Side-chain changes in a nanobody designed against Alba

The target is the archaeal DNA/RNA-binding protein Alba: MAEESQVMIGKKPVMNYVVACLTAFNSGAKRVVVKARGRSISRAVDVVELLRRAFLKDLNIEKIEIGTQEMSSPDRPKTNVSTIEISLTKKE

The starting nanobody, numbered sequentially along its chain, was: QVQLQESGGGLVQAGGSLRLSCAASGNISASYWRGWYRQAPGKEREFVAGIYGSSTLYADSVKGRFTISRDNAKNTVYLQMNSLKPEDTAVYYCAAYNSDDLIMYWGQGTQVTVSS

Modelled complex:
Amino acid sequence: MAEESQVMIGKKPVMNYVVACLTAFNSGAKRVVVKARGRSISRAVDVVELLRRAFLKDLNIEKIEIGTQEMSSPDRPKTNVSTIEISLTKKE
Amino acid sequence: QVQLQESGGGLVQAGGSLRLSCAASGNISASYWRGWYRQAPGKEREFVAGIYGSSTLYADSVKGRFTISRDNAKNTVYLQMNSLKPEDTAVYYCAAYNSDDLIMYWGQGTQVTVSS
């Protein structure tokens, strides 16, 4: 029984992530957290807004958190990448 | 552009069944989201059912009664509506979504009226 489900936004089409969120709610999740970084942040907002406007009118955007993640590897210089986490709930 | 045309609406008694069809033409592929929405008098348009790849999704109010399906050869999506209730009375719209241009395409709508 998953109280919370996470959806990491990547390079797939917006609809892939919308369906993932809907599937999570339909499977019993009470909260879905949409996460993205860097260029995927715009797509995360597209996903949440499409979900809210076209699929779930009772969707509640519980929280929006922005931040920074430091990225480093032996082969690349350190970089800071912007992040977003959008927490979603449904009314009963 | 994508053009959608619904058919199959009409008047039916409560407990009855109807099958809606949505034929698509224009620049559309099997990878598009396809869905059904409805708008009852005095209410906002609401999601009913959708299909994307092998995934199907239903609004809670229609689960177990409605089934969405697709015929890729005909570029057509169907909504089988069983055990119809008066509260299912609405104009039913089909829709298609292209993630590349972020546009939701809509049909003209077909009236479904369920009498008690």

All structures and binding effects described here were computed, and however plausible, they remain unmeasured predictions.

The first mutant combined S55E in CDR2 with S99A in CDR3. Ser55 only grazed Alba's Val19, while Ser99 lay against the target's Pro13 and Val14 and hydrogen-bonded to the backbone of Val14 and Met15. Predicted affinity was far lower than for the starting design, which remained the reference. No reliable binding mode emerged. Alanine lacks serine's hydroxyl, a plausible cost, but the new charge at 55 could also have been responsible.

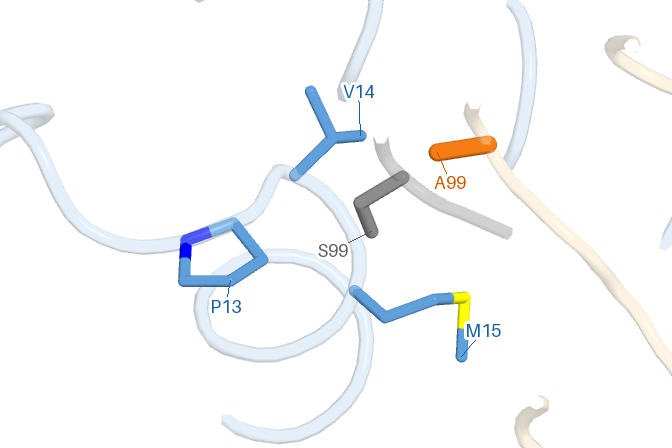
S99A is shown beside the target's Pro13, Val14 and Met15, with the old side chain gray, the new one orange and target residues blue. Each close-up shows one of several predicted models, with close polar atoms joined by dashes; the description keeps to bonds found in a majority of the models.

M104F replaced a CDR3 methionine that just brushed Leu50 and Ala54 on a target helix. Predicted affinity was essentially unchanged, and the change was not kept. The phenylalanine did rest against both residues, as suits a nonpolar patch, but the fuller contact brought no clear benefit here.

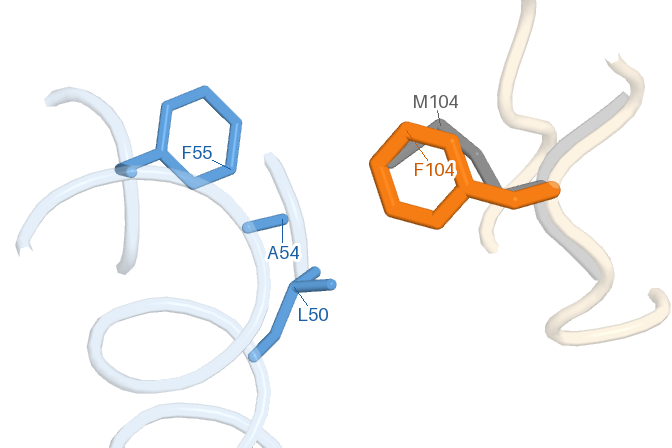
M104F is shown with Alba's Leu50, Ala54 and Phe55.

S55N was paired with Y97H. Ser55 sat at the margin of Alba's Val19, and Tyr97, in CDR3, leaned on the target's Met15 and Leu50. The pair was predicted to weaken binding. Asn55 made firmer contact with Val19, and His97 kept the tyrosine's partners. A smaller, more polar ring may suit those greasy side chains less well, though the two changes were not separated.

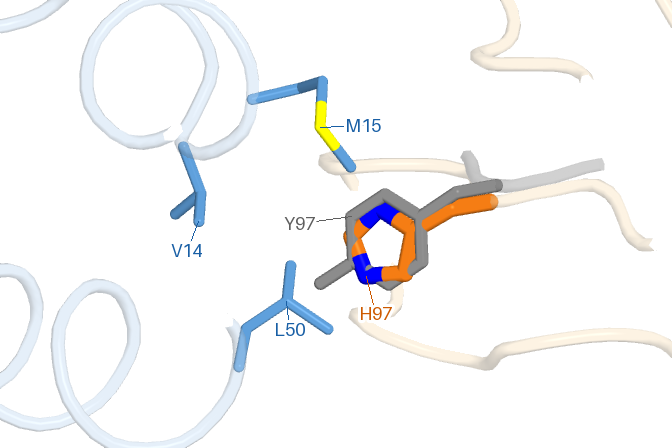
Y97H is shown among the target's Val14, Met15 and Leu50.

The next mutant carried Y58L and S99D. Tyr58, in CDR2, had no persistent contact with Alba, whereas Ser99 held the target backbone at Val14 and Met15. This combination was computed to be unfavorable. Leu58 likewise stayed clear of the target. Asp99 kept the contact with Pro13 and the hydrogen bond to Met15 but let go of Val14, and the binder's Tyr52 lost its hydrogen bond to Alba's Asn16. Aspartate seemed an incomplete substitute for serine, although an indirect effect of Leu58 could not be excluded.

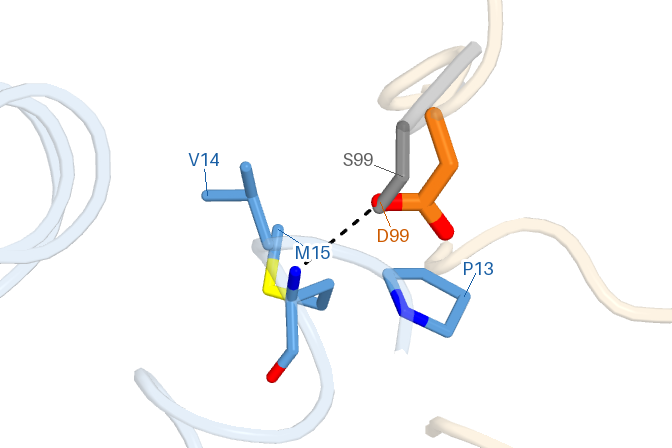
S99D is shown next to Alba's Pro13, Val14 and Met15.

S99W, made alone, put tryptophan where the serine met the target's Pro13, Val14 and Met15. Predicted affinity decreased sharply, and the complex could not be modelled with confidence. Those residues form the start of a helix, where exposed backbone groups typically welcome a small polar partner. A bulky indole probably could not take over that role.

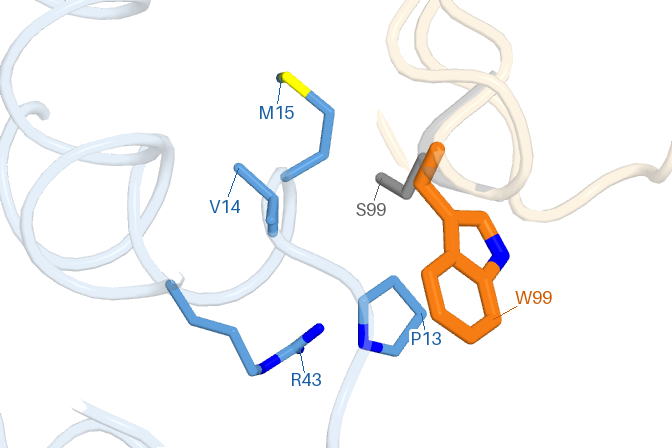
S99W is shown with the target's Pro13, Val14, Met15 and Arg43.

Y52K and L57I both fell in CDR2. Tyr52 covered Alba's Met15, Asn16 and Val19 and hydrogen-bonded to Asn16, and Leu57 touched Leu22 farther along the same helix. Together the changes were predicted to weaken binding greatly, and no dependable placement was found. A charge against methionine and valine would be costly, but the branching of Ile57 may have mattered too.

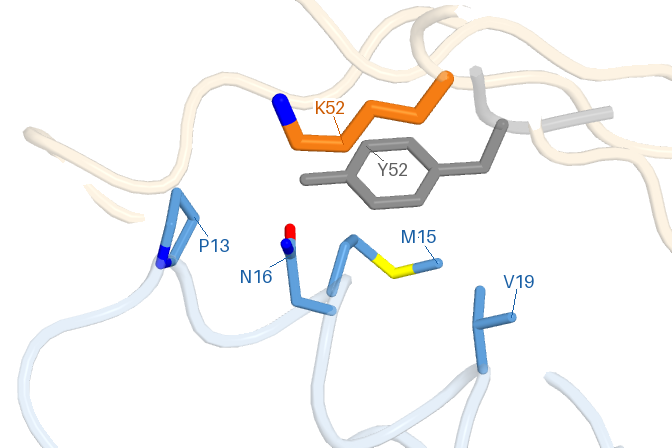
Y52K is shown facing Alba's Pro13, Met15, Asn16 and Val19.

Y52L exchanged the same tyrosine, with its contacts to the target's Met15, Asn16 and Val19, for an aliphatic residue. Predicted affinity stayed about level, so the reference was retained. Leucine reached the same residues without the hydrogen bond to Asn16, which suggested that nonpolar coverage was the main job of this position.

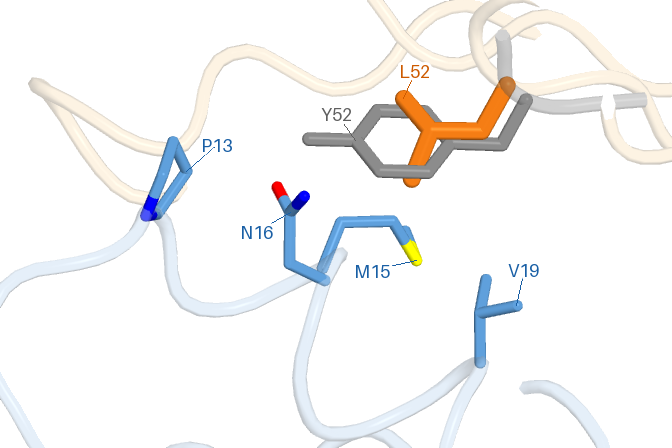
Y52L is shown with the target's Pro13, Met15, Asn16 and Val19.

In CDR3, S99T was combined with M104L. The serine bonded to Alba's backbone at Val14 and Met15, and the methionine skimmed its Leu50 and Ala54. The mutant was computed to be strongly unfavorable and gave no trustworthy arrangement of the complex. Threonine retains a hydroxyl, but its extra methyl might crowd a close approach to the backbone. This mutant alone could not apportion the loss between the changes.

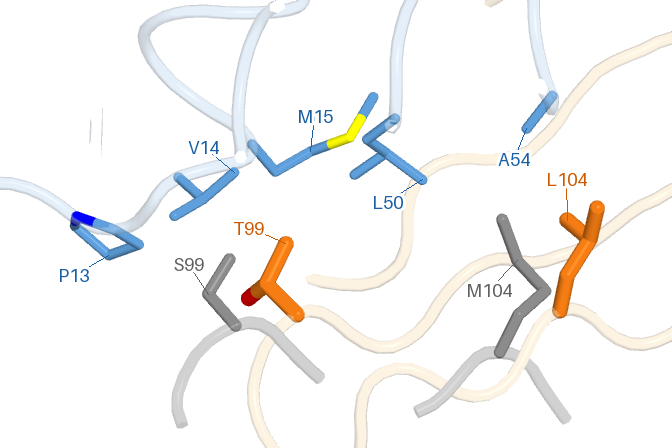
S99T and M104L are shown with Alba's Pro13, Val14, Met15, Leu50 and Ala54.

L102P altered a CDR3 leucine that made only glancing contact with the target's Val14 and Asp46. Predicted affinity was much lower. Pro102 had no lasting contact with Alba, and the binder's Ser99 lost its hydrogen bond to the Met15 backbone. Proline restricts the main chain and lacks an amide hydrogen, so it probably reshaped the loop that presents Ser99.

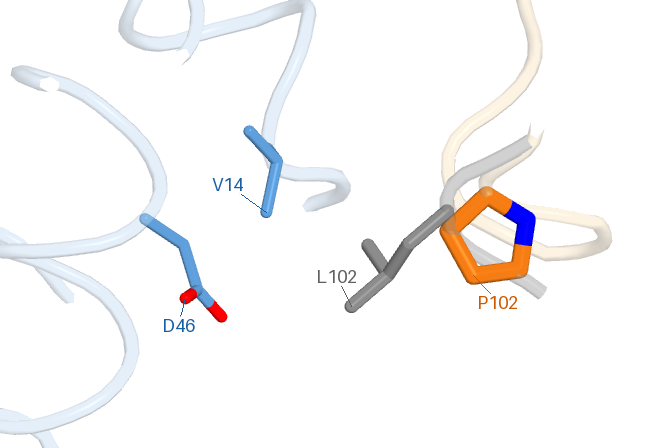
L102P is shown near the target's Val14 and Asp46.

Y97V shortened the side chain that spanned Alba's Met15 and Leu50. Predicted affinity decreased. Valine kept Met15 but touched the target's Phe55 instead of Leu50, and its neighbors shifted. The binder's Phe47 came away from Phe55, and Met104 settled onto Ala54. Ser99 gained contact with Met15 while losing Pro13 and its hydrogen bond to Val14. The tyrosine's length likely helped hold the interface in register.

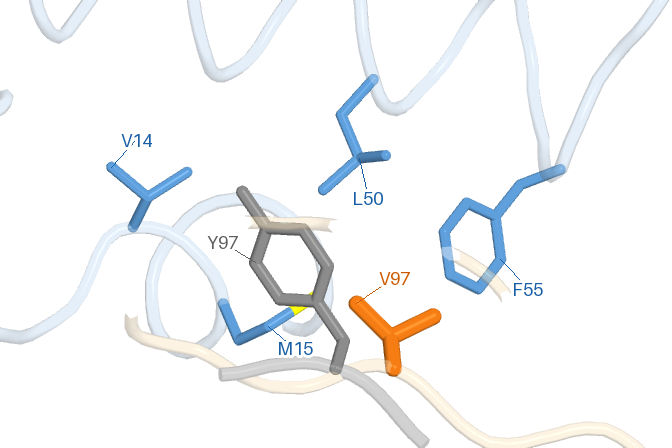
Y97V is shown among Alba's Val14, Met15, Leu50 and Phe55.

Y52E and L57P replaced the CDR2 residues lying on the target's Met15, Asn16 and Val19 and on its Leu22, respectively. A large drop in affinity was predicted, with no convincing bound structure. Either a carboxylate on a mostly nonpolar surface or a proline distorting the binder's backbone could account for it.

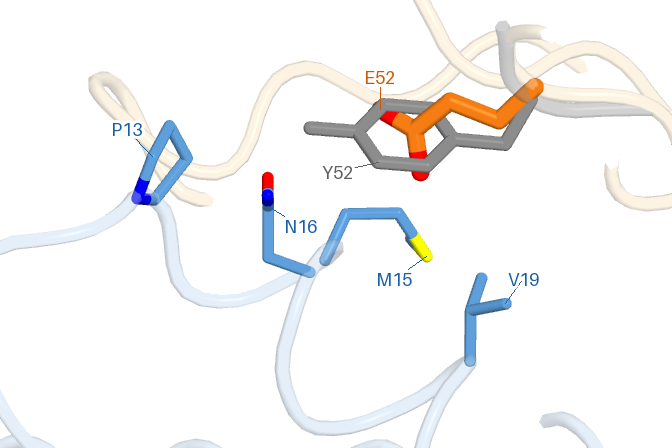
Y52E is laid onto the earlier design's pose, beside the target's Pro13, Met15, Asn16 and Val19.

M104L was then made by itself, at the methionine bordering Alba's Leu50 and Ala54. It was predicted to weaken binding. Leucine retained only a faint touch on Ala54, perhaps because its shorter, branched side chain could not reach Leu50. The loss was milder than in the double mutant with S99T, implying that Thr99 had contributed there.

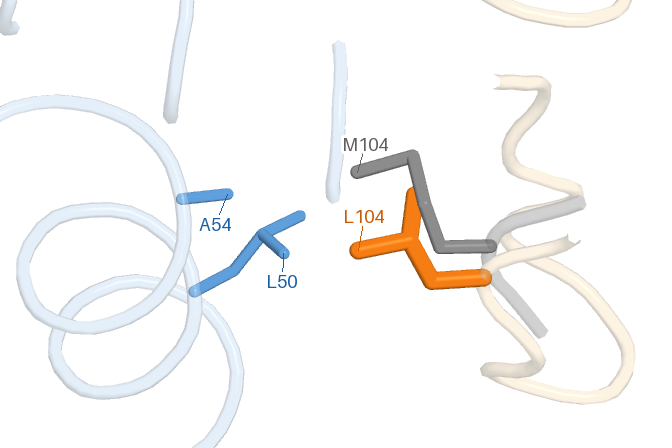
M104L is shown with Alba's Leu50 and Ala54.

L57N put an amide in place of the CDR2 leucine resting on the target's Leu22. Predicted affinity was higher, and this mutant became the reference. Asn57 still contacted Leu22, and the framework residue Asp60 formed a salt bridge with Lys90 on a target strand. Meanwhile, the binder's Ser99 gave up its contact and hydrogen bond with Val14. The nanobody may have shifted a little, with the new ion pair outweighing that loss.

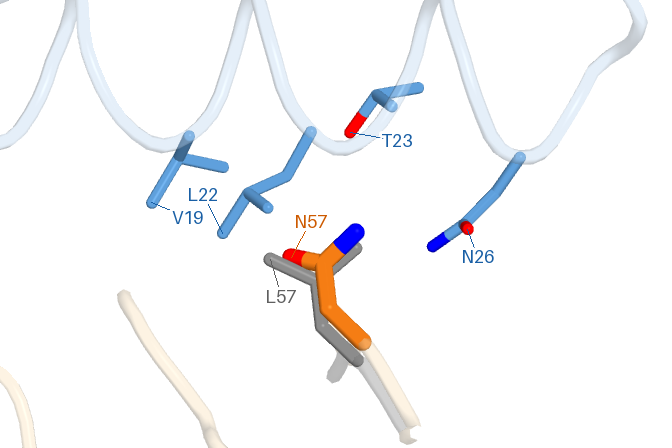
L57N is shown alongside the target's Val19, Leu22, Thr23 and Asn26.

Y52L and M104F were introduced together on the Asn57 background. Here Tyr52 still covered Alba's Met15, Asn16 and Val19, with its hydrogen bond to Asn16, and Met104 merely grazed Ala54. The pair was predicted to strengthen binding and was carried forward in the new reference. Leu52 preserved the packing without the hydrogen bond, Phe104 engaged both Leu50 and Ala54, and the binder's Leu102 closed onto the target's Val14. Better nonpolar fit was the likely reason. Each change had been neutral in the starting design, so the gain could have depended on their pairing, on Asn57, or on both.

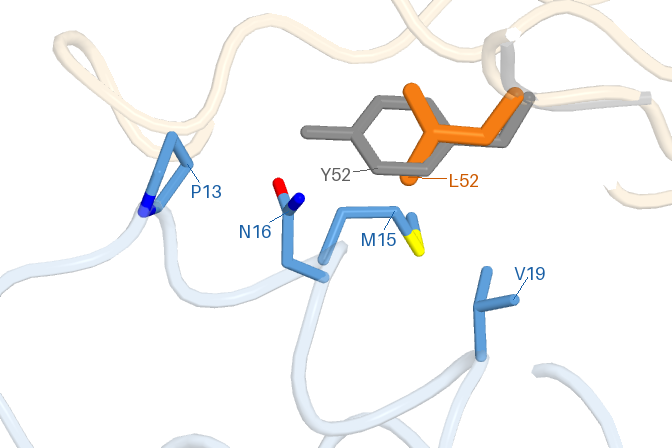
Y52L is shown against Alba's Pro13, Met15, Asn16 and Val19.

L52Q placed a polar side chain where leucine now lay across the target's Met15, Asn16 and Val19. The change was computed to be unfavorable. Glutamine restored a hydrogen bond to Asn16, and the binder's Lys63 gained one to Alba's Asn26, but of the packing at 52 only the Met15 contact survived. The added hydrogen bonds apparently did not repay the lost coverage.

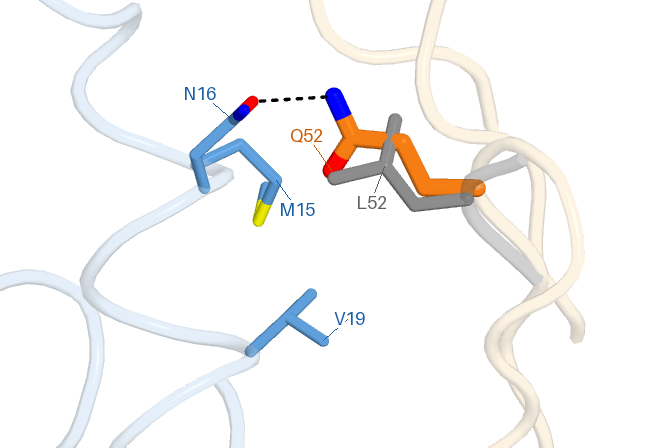
L52Q is shown with the target's Met15, Asn16 and Val19.

N57L restored the original leucine. In the current reference, Asn57 both touched Alba's Leu22 and hydrogen-bonded to its Thr23. Predicted affinity fell steeply. Leucine contacted Val19 as well as Leu22, yet it could not bond to Thr23, and the salt bridge from the binder's Asp60 to the target's Lys90 disappeared. That bridge had now come and gone with Asn57, suggesting that the asparagine helped seat this edge of the nanobody.

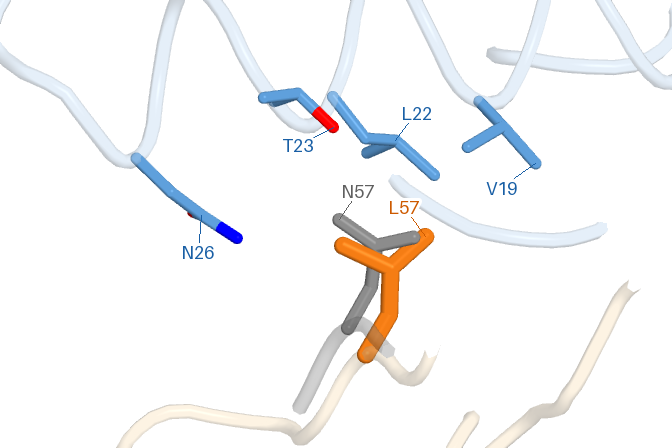
N57L is shown beside Alba's Val19, Leu22, Thr23 and Asn26.

S99W was revisited in this reference, where Ser99 touched the target's Pro13 and hydrogen-bonded to the Met15 backbone. Predicted affinity was far lower. This time the tryptophan could be placed, against Pro13 and Met15, but the hydrogen bond was gone. Extra nonpolar surface seemed a poor exchange for a compact polar anchor.

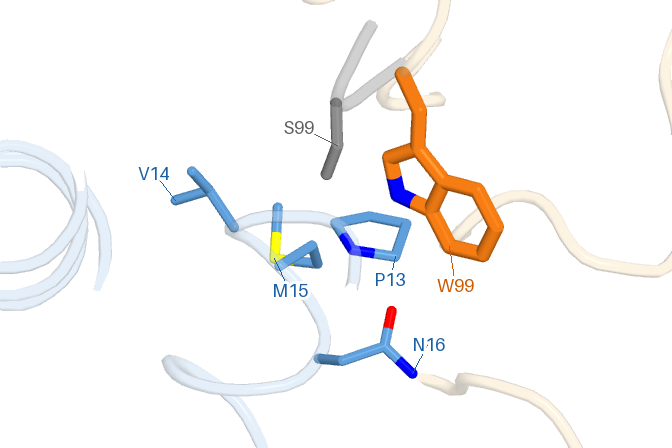
S99W is shown with the target's Pro13, Val14, Met15 and Asn16.

The best design overall carried Y52L, L57N and M104F. Its predicted affinity was much higher than that of the starting nanobody, although the modelled interface was only moderately confident.

Its sequence was: QVQLQESGGGLVQAGGSLRLSCAASGNISASYWRGWYRQAPGKEREFVAGILGSSTNYADSVKGRFTISRDNAKNTVYLQMNSLKPEDTAVYYCAAYNSDDLIFYWGQGTQVTVSS

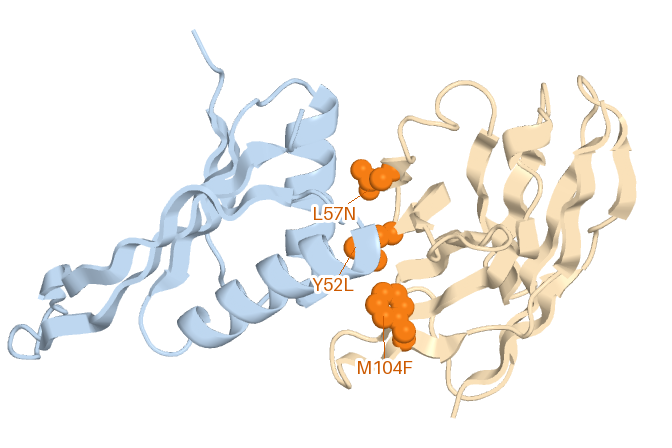
The whole final complex is shown with Alba pale blue, the nanobody pale orange and the side chains that differ from the start as orange spheres.

Against Alba, the predictions favored nonpolar coverage of a helical surface, with specific polar contacts at its edges. On the binder, that meant a large aromatic residue at 97 spanning the target's Met15 and Leu50, leucine or tyrosine at 52 over Met15 and Val19, and phenylalanine at 104 on Leu50 and Ala54, at least in combination with Leu52 and Asn57. The binder's Trp33 and Phe47 also lay on Alba's Phe55, and its Tyr37 bonded to the Ala54 backbone, though none of these was varied.

For polar contacts, the models preferred the binder's small Ser99 at the target's Met15 backbone and Asn57 beside Leu22 and Thr23, accompanied by the salt bridge from Asp60 to Alba's Lys90. They argued against bulk at 99, proline at 102, valine at 97, leucine at 57 or 104, and glutamine at 52. Charged residues at 52 also looked best avoided, although they were tried only alongside other changes.